# Nanobody replacements against Phenylacetic acid degradation b

The starting design is a 125-residue nanobody (VHH) directed at Phenylacetic acid degradation b from a candidate division KSB1 bacterium. All structures and binding outcomes here are computed predictions, not measurements.

Target sequence: MATQQIYEVFARKTHEEALVHVGSVNAPNDELAKVYAWTAYDEETWVEMCVVCRREIIPVLNPVEKPIWGN

Starting nanobody: DVQLVESGGGLVNPGGSLRLSCAASGRTFGKRAMGWFRQAPGKEREFVVAINPRGGTFDAVSLEGRFTISRDNAKNTVYLQINSLRPEDTAVYYCASMSVELDRVTGARVVIDYWGQGTLVTVSS

Modelled complex:
């Protein structure tokens, strides 16, 4: 049974641009993450596209949890 | 509802070529990304090549460009041209249909929503 992971997708249209976040995909492994990113974000012709599993991203600021006064 | 039927598999000599076909029935073929996967005996199913609705293609780098996908939307058919066949290409080849679901929070989810029955390619050793 394949466990889905979230991958963040970065791409650029020209070599003169920085890679920018274009979205995310859910995939069970790196190989399928590449296929799925290419499939999902296909409205532009990209000169570069890459993915990173969200688990590999080191947070600098953690997301704010729901307010404790609201529990 | 979509049905996918592969054909064109068989026994071939090393160095030979084959062309597989995947006929689709149903109403949304032209808006879907389509792909070929394969499963060798005792191994997990692996990605081979995909084609998007606009004709762009993406292939597994390990296959060294020997696998070429094309589509004919008028015939609702996807093709896989396999060249320079090697014994390790022996596998059941599956056609797949992929859809994209968008979520405002989590981004895109790609689903392989239809699989064909597979067609066996055997490369003699």
């Amino acid at each position: 049974m394949a466990t889905q992971q979230i991958y963040e997708v970065f791409a650029r249209k020209t070599h003169e641009e920085a890679l920018v976040h274009v979205g995310s995909v859910n995939a069970p492994n790196d190989e399928l993450a590449k296929v799925y990113a290419w499939t999902a974000y296909d409205e532009e012709t990209w000169v570069e596209m890459c993915v990173v599993c969200r688990r590999e991203i080191i947070p600098v600021l953690n997301p704010v949890e729901k307010p404790i006064w609201g529990n | 509802d979509v049905q996918l039927v592969e054909s064109g598999g068989g026994l071939v000599n090393p160095g030979g070529s084959l062309r597989l076909s995947c006929a689709a029935s149903g109403r949304t073929f032209g808006k879907r990304a389509m792909g070929w996967f394969r499963q060798a005996p005792g191994k997990e199913r692996e990605f081979v090549v995909a084609i998007n609705p606009r004709g762009g293609t993406f292939d597994a780098v390990s296959l060294e460009g020997r696998f070429t996908i094309s589509r004919d939307n008028a015939k609702n058919t996807v093709y896989l041209q396999i060249n320079s066949l090697r014994p390790e290409d022996t596998a059941v080849y599956y056609c797949a249909s992929m859809s994209v679901e968008l979520d405002r929070v989590t981004g895109a989810r790609v689903v392989i929503d239809y699989w064909g029955q597979g067609t066996l390619v055997t490369v003699s050793s």

Residues are numbered sequentially along each chain, not by an antibody scheme. The nanobody sits across a target helix and a neighbouring strand. Its framework residues Phe37 and Phe47 rest on the helix at Leu32 and Val35. In CDR2, Asn52 and Phe58 meet the target's Trp38, and Arg54 hydrogen-bonds to the backbone of the target's Asp42. CDR3 covers the target's Tyr36, Thr39, Ala40 and Tyr41 and hydrogen-bonds to Ser24 in the strand.

Each mutant is made from, and compared with, the baseline, meaning the best design so far.

## M34I, G56S and I112M

Met34 in CDR1 has no stable contact. Gly56 in CDR2 grazes the target's Trp38, and Ile112 in CDR3 grazes its Tyr36.

The mutant scores above the starting design and becomes the baseline. Met112 now lies against that tyrosine, while Ile34 and Ser56 add no contacts and Phe37 leaves the target's Leu32. Methionine's longer, flexible chain may reach the ring more easily, though its contribution is not isolated.

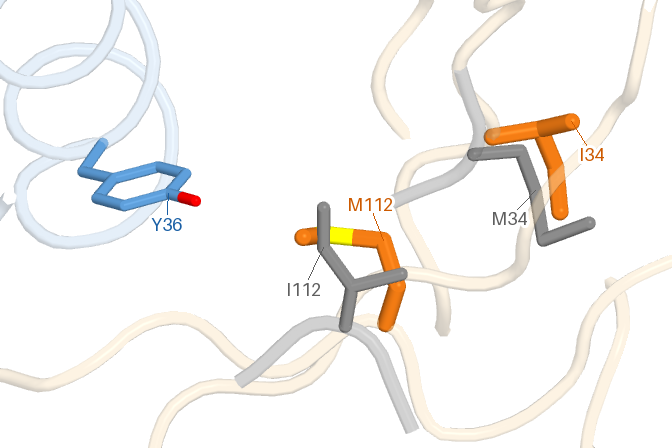
I112M and M34I with the target's Tyr36, showing old side chains in gray, new ones in orange and target residues in blue. Throughout, dashed lines are the polar contacts of just the one model drawn; some don't hold up in repeat predictions, and the text doesn't count them.

## N52F and R109I

Asn52 in CDR2 rests against the target's Trp38, and Arg109 in CDR3 brushes its Asn26.

This is a poorer predicted binder than the baseline. Phe52 spreads over the target's Val35, Trp38 and Thr39, and Ile109 stays peripheral. However, the nanobody's Ala50 loses the tryptophan and Ala108 loses the target's Tyr41, so the new ring may be displacing its neighbours.

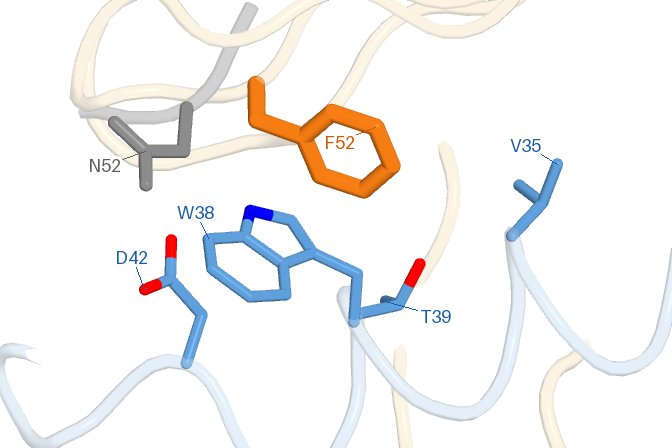
N52F with the target's Val35, Trp38, Thr39 and Asp42.

## G107Q, A108N and V110F

All three replacements are in CDR3. Gly107 skims the target's Ser24, Ala108 pairs backbone to backbone with its Ser24 and Asn26 and touches its Tyr41, and Val110 sits on its Tyr36 and Thr39.

The mutant scores about level with the baseline, which stays. The pose shifts: Asn108 has only a hydrogen bond to the target's Ser24, Phe110 moves to its Asn26, and Gln107 makes glancing contacts. New helix contacts from the nanobody's Phe37, Phe47 and Met98 may offset the lost strand pairing.

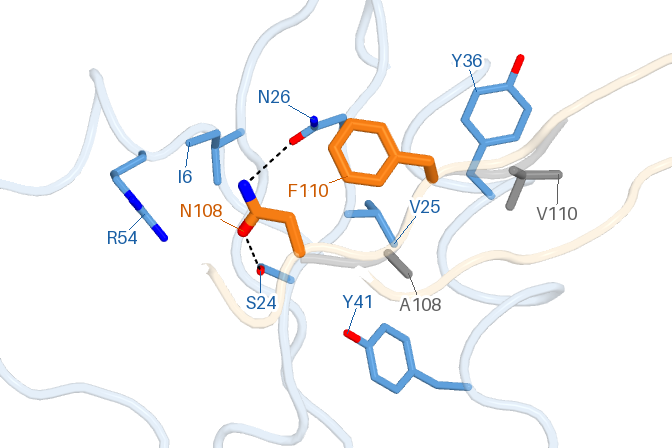
A108N and V110F with target residues including Ser24, Asn26, Tyr36 and Tyr41.

## R54Q, S56T and V110L

Arg54 bonds to the backbone of the target's Asp42, Ser56 grazes its Trp38, and Val110 contacts its Tyr36 and Thr39.

The mutant scores far below the baseline, and its placement on the target is too uncertain to read contacts from. Removing a positive charge beside an acidic loop is a plausible cause, but the other two replacements could also be responsible.

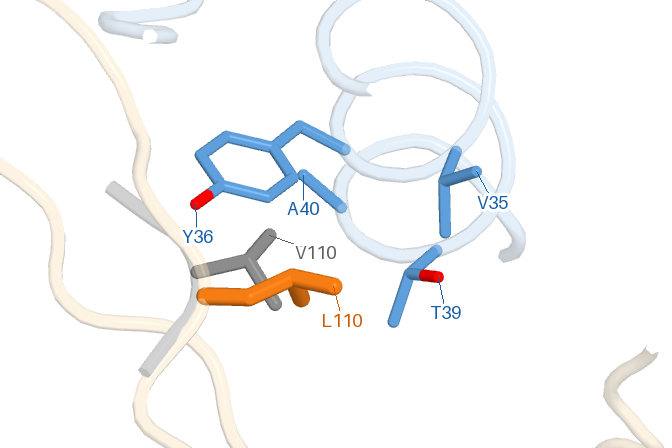
V110L with the target's Val35, Tyr36, Thr39 and Ala40.

## I51E, T106L and V110Y

Ile51 in CDR2 lightly touches the target's Trp38, and Thr106 in CDR3 skims its Ile6, Ser24 and Asn26. Val110 lies on its Tyr36 and Thr39.

The result is a poorer predicted binder, in a shifted pose. Glu51 and Leu106 make only marginal contact, Tyr110 moves to the target's Asn26, and Ala108 loses its strand pairing, partly taken over by Arg109. Phe110 makes a similar move without a penalty, so suspicion also falls on the charge introduced at hydrophobic position 51.

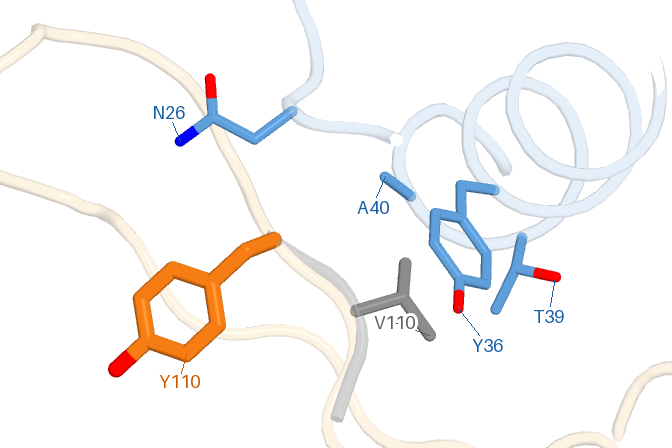
V110Y with the target's Asn26, Tyr36, Thr39 and Ala40.

## N52K and T57G

These CDR2 replacements both border the target's Trp38, which Asn52 leans on and Thr57 just reaches.

The mutant scores below the baseline. Lys52 hydrogen-bonds to the tryptophan's backbone and forms a salt bridge with the target's Asp42, while Gly57 loses contact. The nanobody's Arg54 gives up its bond to that aspartate, and Phe58 leaves the target's Lys34 and Val35. The new bridge seems to come at the expense of existing contacts, and glycine may loosen the loop.

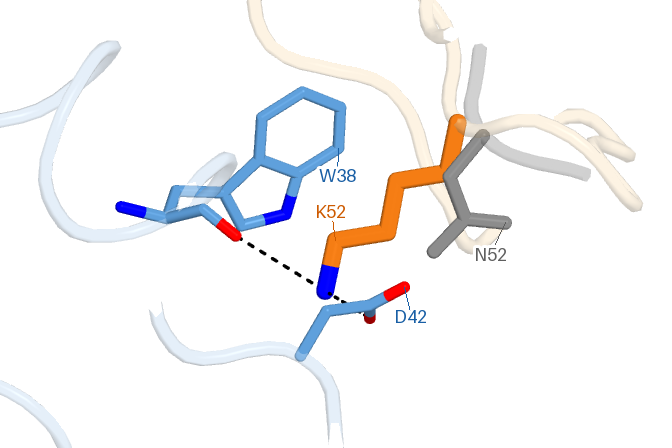
N52K with the target's Trp38 and Asp42.

## I51L and R104K

Ile51 grazes the target's Trp38, and Arg104 in CDR3 has no lasting contact.

Predicted binding is essentially unchanged, and the baseline stays. Neither new side chain adds a contact, yet the pose shifts. Framework Phe37 and Phe47 gain helix contacts while Ala108 loses its strand pairing and Phe58 leaves the target's Lys34, apparently an even trade.

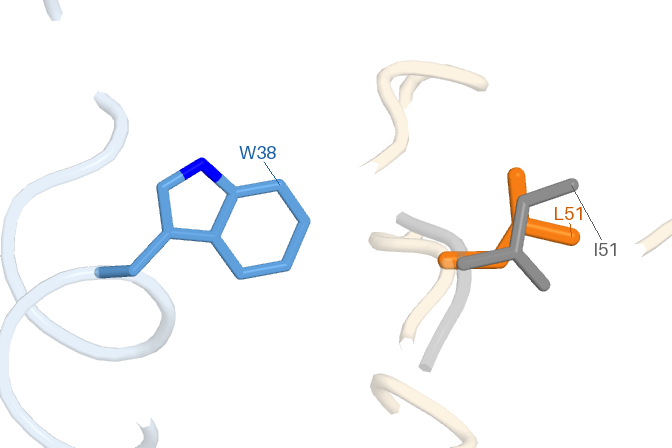
I51L with the target's Trp38.

## R104L, R109K and V110F

In CDR3, Arg104 is free of the target, Arg109 brushes its Asn26, and Val110 sits on its Tyr36 and Thr39.

This mutant also scores about the same as the baseline and is not kept. In a shifted pose, Lys109 takes over Ala108's pairing with the target's Ser24 and Asn26 and reaches its Ala40 and Tyr41. Val111 takes Val110's place on the target's Tyr36, leaving Phe110 at the margin and Leu104 still free. CDR3 appears able to slide by one residue and make equivalent contacts.

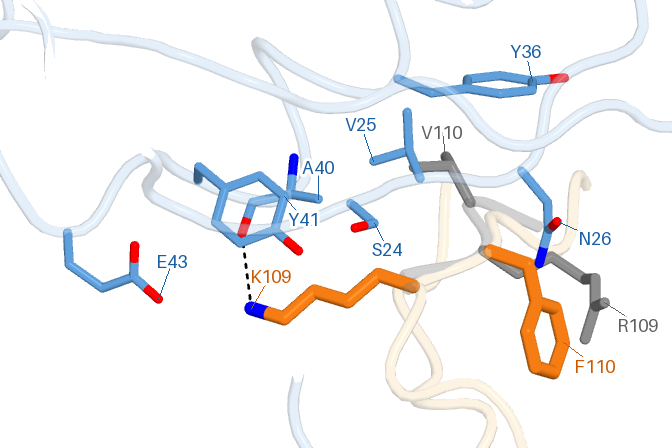
R109K and V110F with target residues including Ser24, Asn26, Tyr36, Ala40 and Tyr41.

## A50F and I51Y

In CDR2, Ala50 sits against the target's Trp38, which Ile51 only skims.

The mutant is a far poorer predicted binder, with no reliable pose. Two added aromatic rings probably need more room than this site offers, especially where only a methyl group faced the tryptophan.

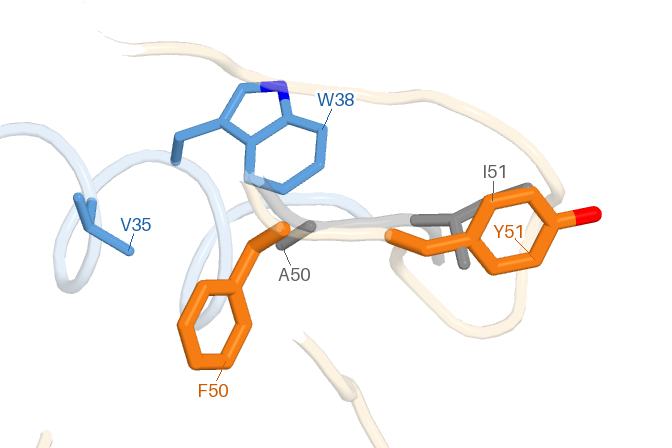
A50F and I51Y with the target's Val35 and Trp38.

## V100F and D113L

In CDR3, Val100 contacts the target's Thr39 and Ala40, while Asp113 has no stable partner.

The mutant scores above the baseline and replaces it. Phe100 extends to the target's Tyr36, which Leu113 also grazes. Ala108 exchanges its strand pairing for packing against the target's Ile6 and Ser24, Thr106 bonds to the target's Arg54, and Ala50 leaves the target's Trp38. A more hydrophobic surface around the tyrosine could explain the gain, through either replacement.

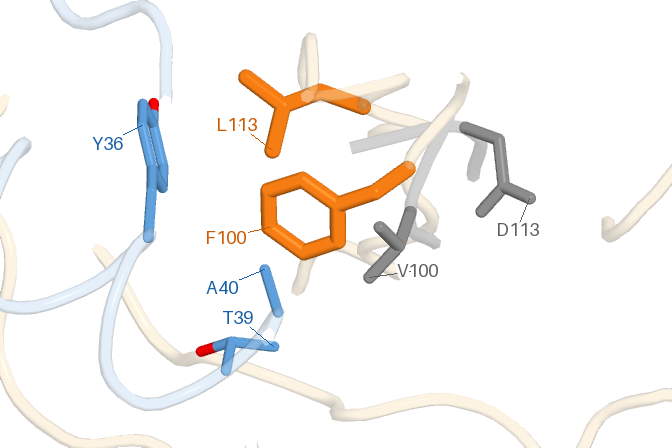
V100F and D113L with the target's Tyr36, Thr39 and Ala40.

## K31V and F100V

Lys31 in CDR1 makes no stable contact. Phe100, here returned to valine, covers the target's Tyr36, Thr39 and Ala40.

This is a better predicted binder and the new baseline. Val31 stays off the target, and Val100 touches only its Ala40. Elsewhere, Ala50 regains the target's Trp38, and Arg109 gains its Ala40 and a salt bridge to its Glu43. Phe100 is thus dispensable in this setting, which hints that Leu113 mattered in the previous gain. Any effect of Val31 appears indirect.

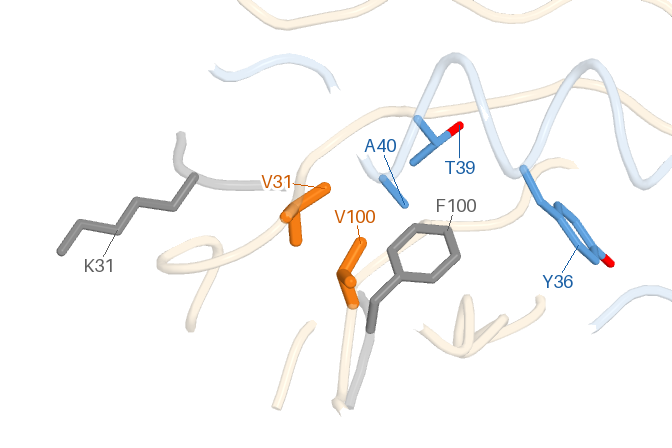
F100V and K31V with the target's Tyr36, Thr39 and Ala40.

## R32Y and F58W

Arg32 in CDR1 bonds to the backbone of the target's Ala40 and forms salt bridges with its Asp42 and Glu43. Phe58 covers the target's Lys34, Val35 and Trp38.

The mutant scores below the baseline. Trp58 keeps the same partners, but Tyr32 holds none, and Val111 loses the target's Thr39. The likeliest cost is the missing charge, since tyrosine cannot form those salt bridges.

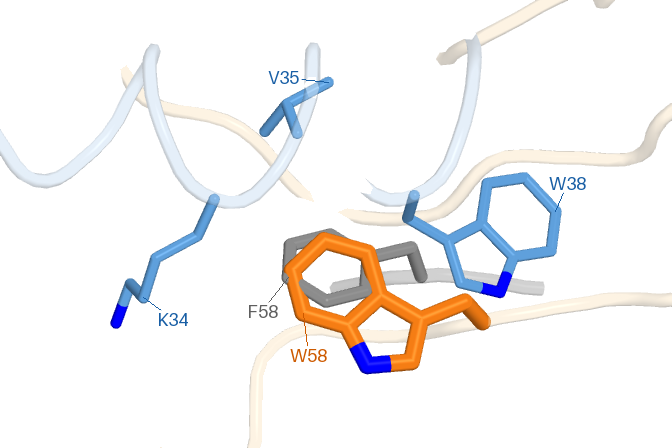
F58W with the target's Lys34, Val35 and Trp38.

## N52F and R109Y

Asn52 rests on the target's Trp38. Arg109 now pairs with the target's Ser24 and Asn26 through its backbone, contacts its Ala40 and Tyr41, and bridges to its Glu43.

The pair makes a poorer predicted binder. Tyr109 preserves the pairing and packing, but loses the salt bridge and a hydrogen bond to the target's Ala40. Phe52 again spreads across the helix as Ala50 loses the tryptophan. Both lost charge and crowding may contribute.

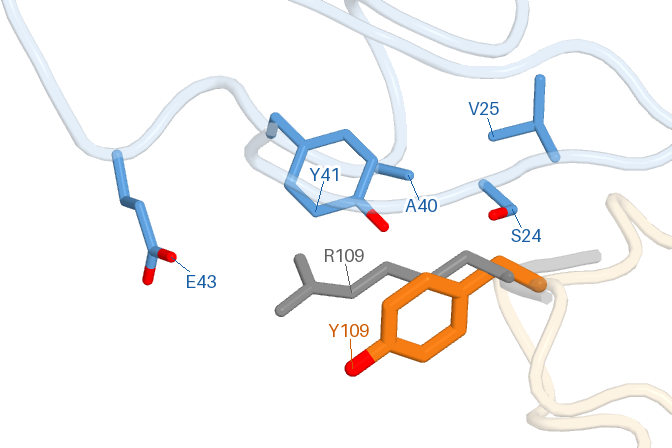
R109Y with the target's Ser24, Val25, Ala40, Tyr41 and Glu43.

## T57G and F58D

Thr57 grazes the target's Trp38, and Phe58 lies across its Lys34, Val35 and Trp38.

The mutant falls below the baseline. Neither new residue stays in contact, although the nanobody's Asn52, Arg54 and Asp59 pick up interactions nearby. A short, charged aspartate is probably a poor substitute for a ring on this largely nonpolar patch.

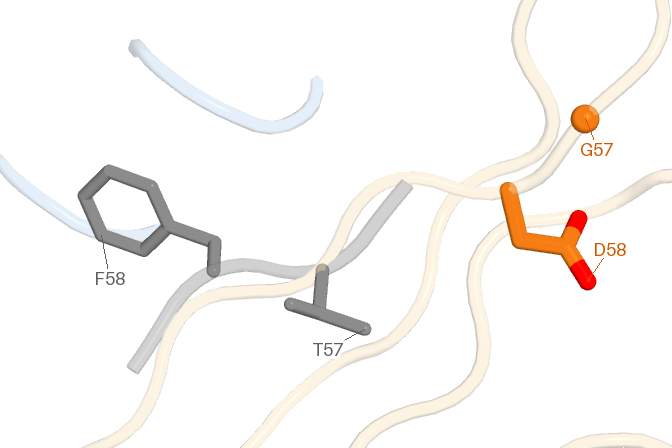
F58D and T57G, with the old nanobody laid onto the new pose and no target residue close enough to draw.

## I51V and V100L

Ile51 skims the target's Trp38, and Val100 touches its Ala40.

The mutant is a poorer predicted binder. Both new residues keep the same partners, and Met98 even gains the target's Val35, so the contacts do not explain the decline.

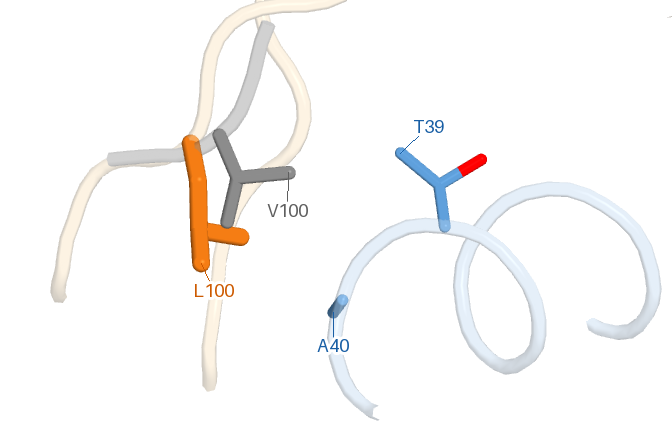
V100L with the target's Thr39 and Ala40.

## I34M and L113D

Both replacements restore starting residues. Ile34 has no stable contact, and Leu113 grazes the target's Tyr36.

The mutant scores far below the baseline. Neither Met34 nor Asp113 holds a contact, and Val111 loses the target's Thr39. These changes are small for so large a drop, suggesting that one or both positions help support the binding loops.

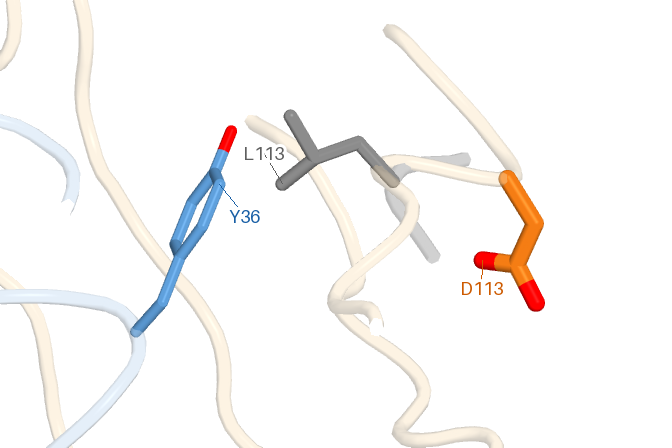
L113D with the target's Tyr36.

## A50W and R109I

Ala50 sits against the target's Trp38. Arg109 pairs with the target strand, contacts its Ala40 and Tyr41, and bridges to its Glu43.

This is a far poorer predicted binder. Trp50 meets the target's Val35, Tyr36 and Thr39 instead of its tryptophan. Ile109 keeps the strand pairing but loses the salt bridge, and Val100, Val110 and Val111 each lose a contact. Bulk at position 50 may pry CDR3 away, compounding the lost charge.

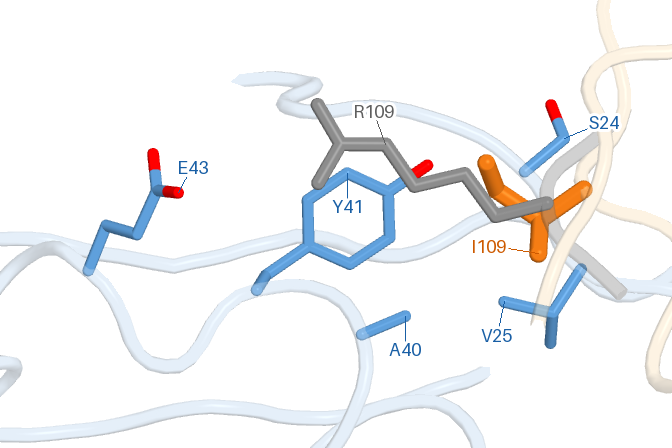
R109I with the target's Ser24, Val25, Ala40, Tyr41 and Glu43.

## The final design and what the target favors

The best design carries K31V, M34I, G56S, I112M and D113L. It scores far above the starting design, with a confidently predicted interface.

Final nanobody: DVQLVESGGGLVNPGGSLRLSCAASGRTFGVRAIGWFRQAPGKEREFVVAINPRGSTFDAVSLEGRFTISRDNAKNTVYLQINSLRPEDTAVYYCASMSVELDRVTGARVVMLYWGQGTLVTVSS

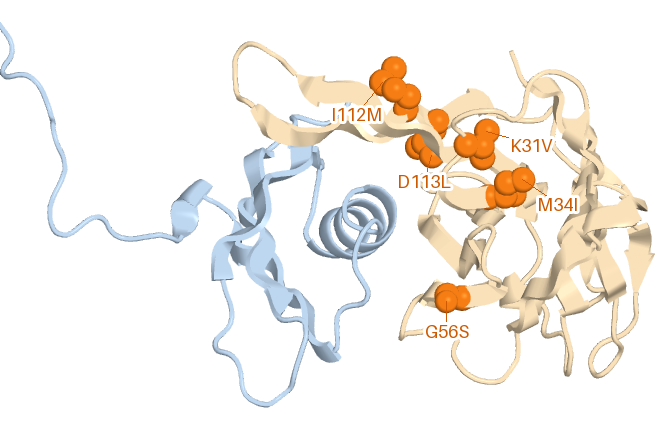
The whole final complex, with the target in pale blue, the nanobody in pale orange and side chains that differ from the start as orange spheres.

The predictions favor a close, mostly nonpolar fit to the target helix. On the nanobody, that means an aromatic ring at 58, small Ala50 and compact Asn52 around the target's Trp38, supported by Phe47 on its Val35. Met98, Val100 and Val111 cover the target's Tyr36, Thr39 and Ala40.

The target's acidic Asp42 and Glu43 favor positive side chains, supplied by the nanobody's Arg32, Arg54 and Arg109. The target strand at Ser24 and Asn26 takes backbone pairing from CDR3, finally through position 109. The predictions also favor retaining Ile34 and Leu113 together, despite their minimal contact.

They argue against bulky rings at nanobody positions 50 and 52, glycine at 57, aspartate at 58, and neutral substitutes for those three arginines. Each of these preferences is inferred from mutants carrying several replacements at once.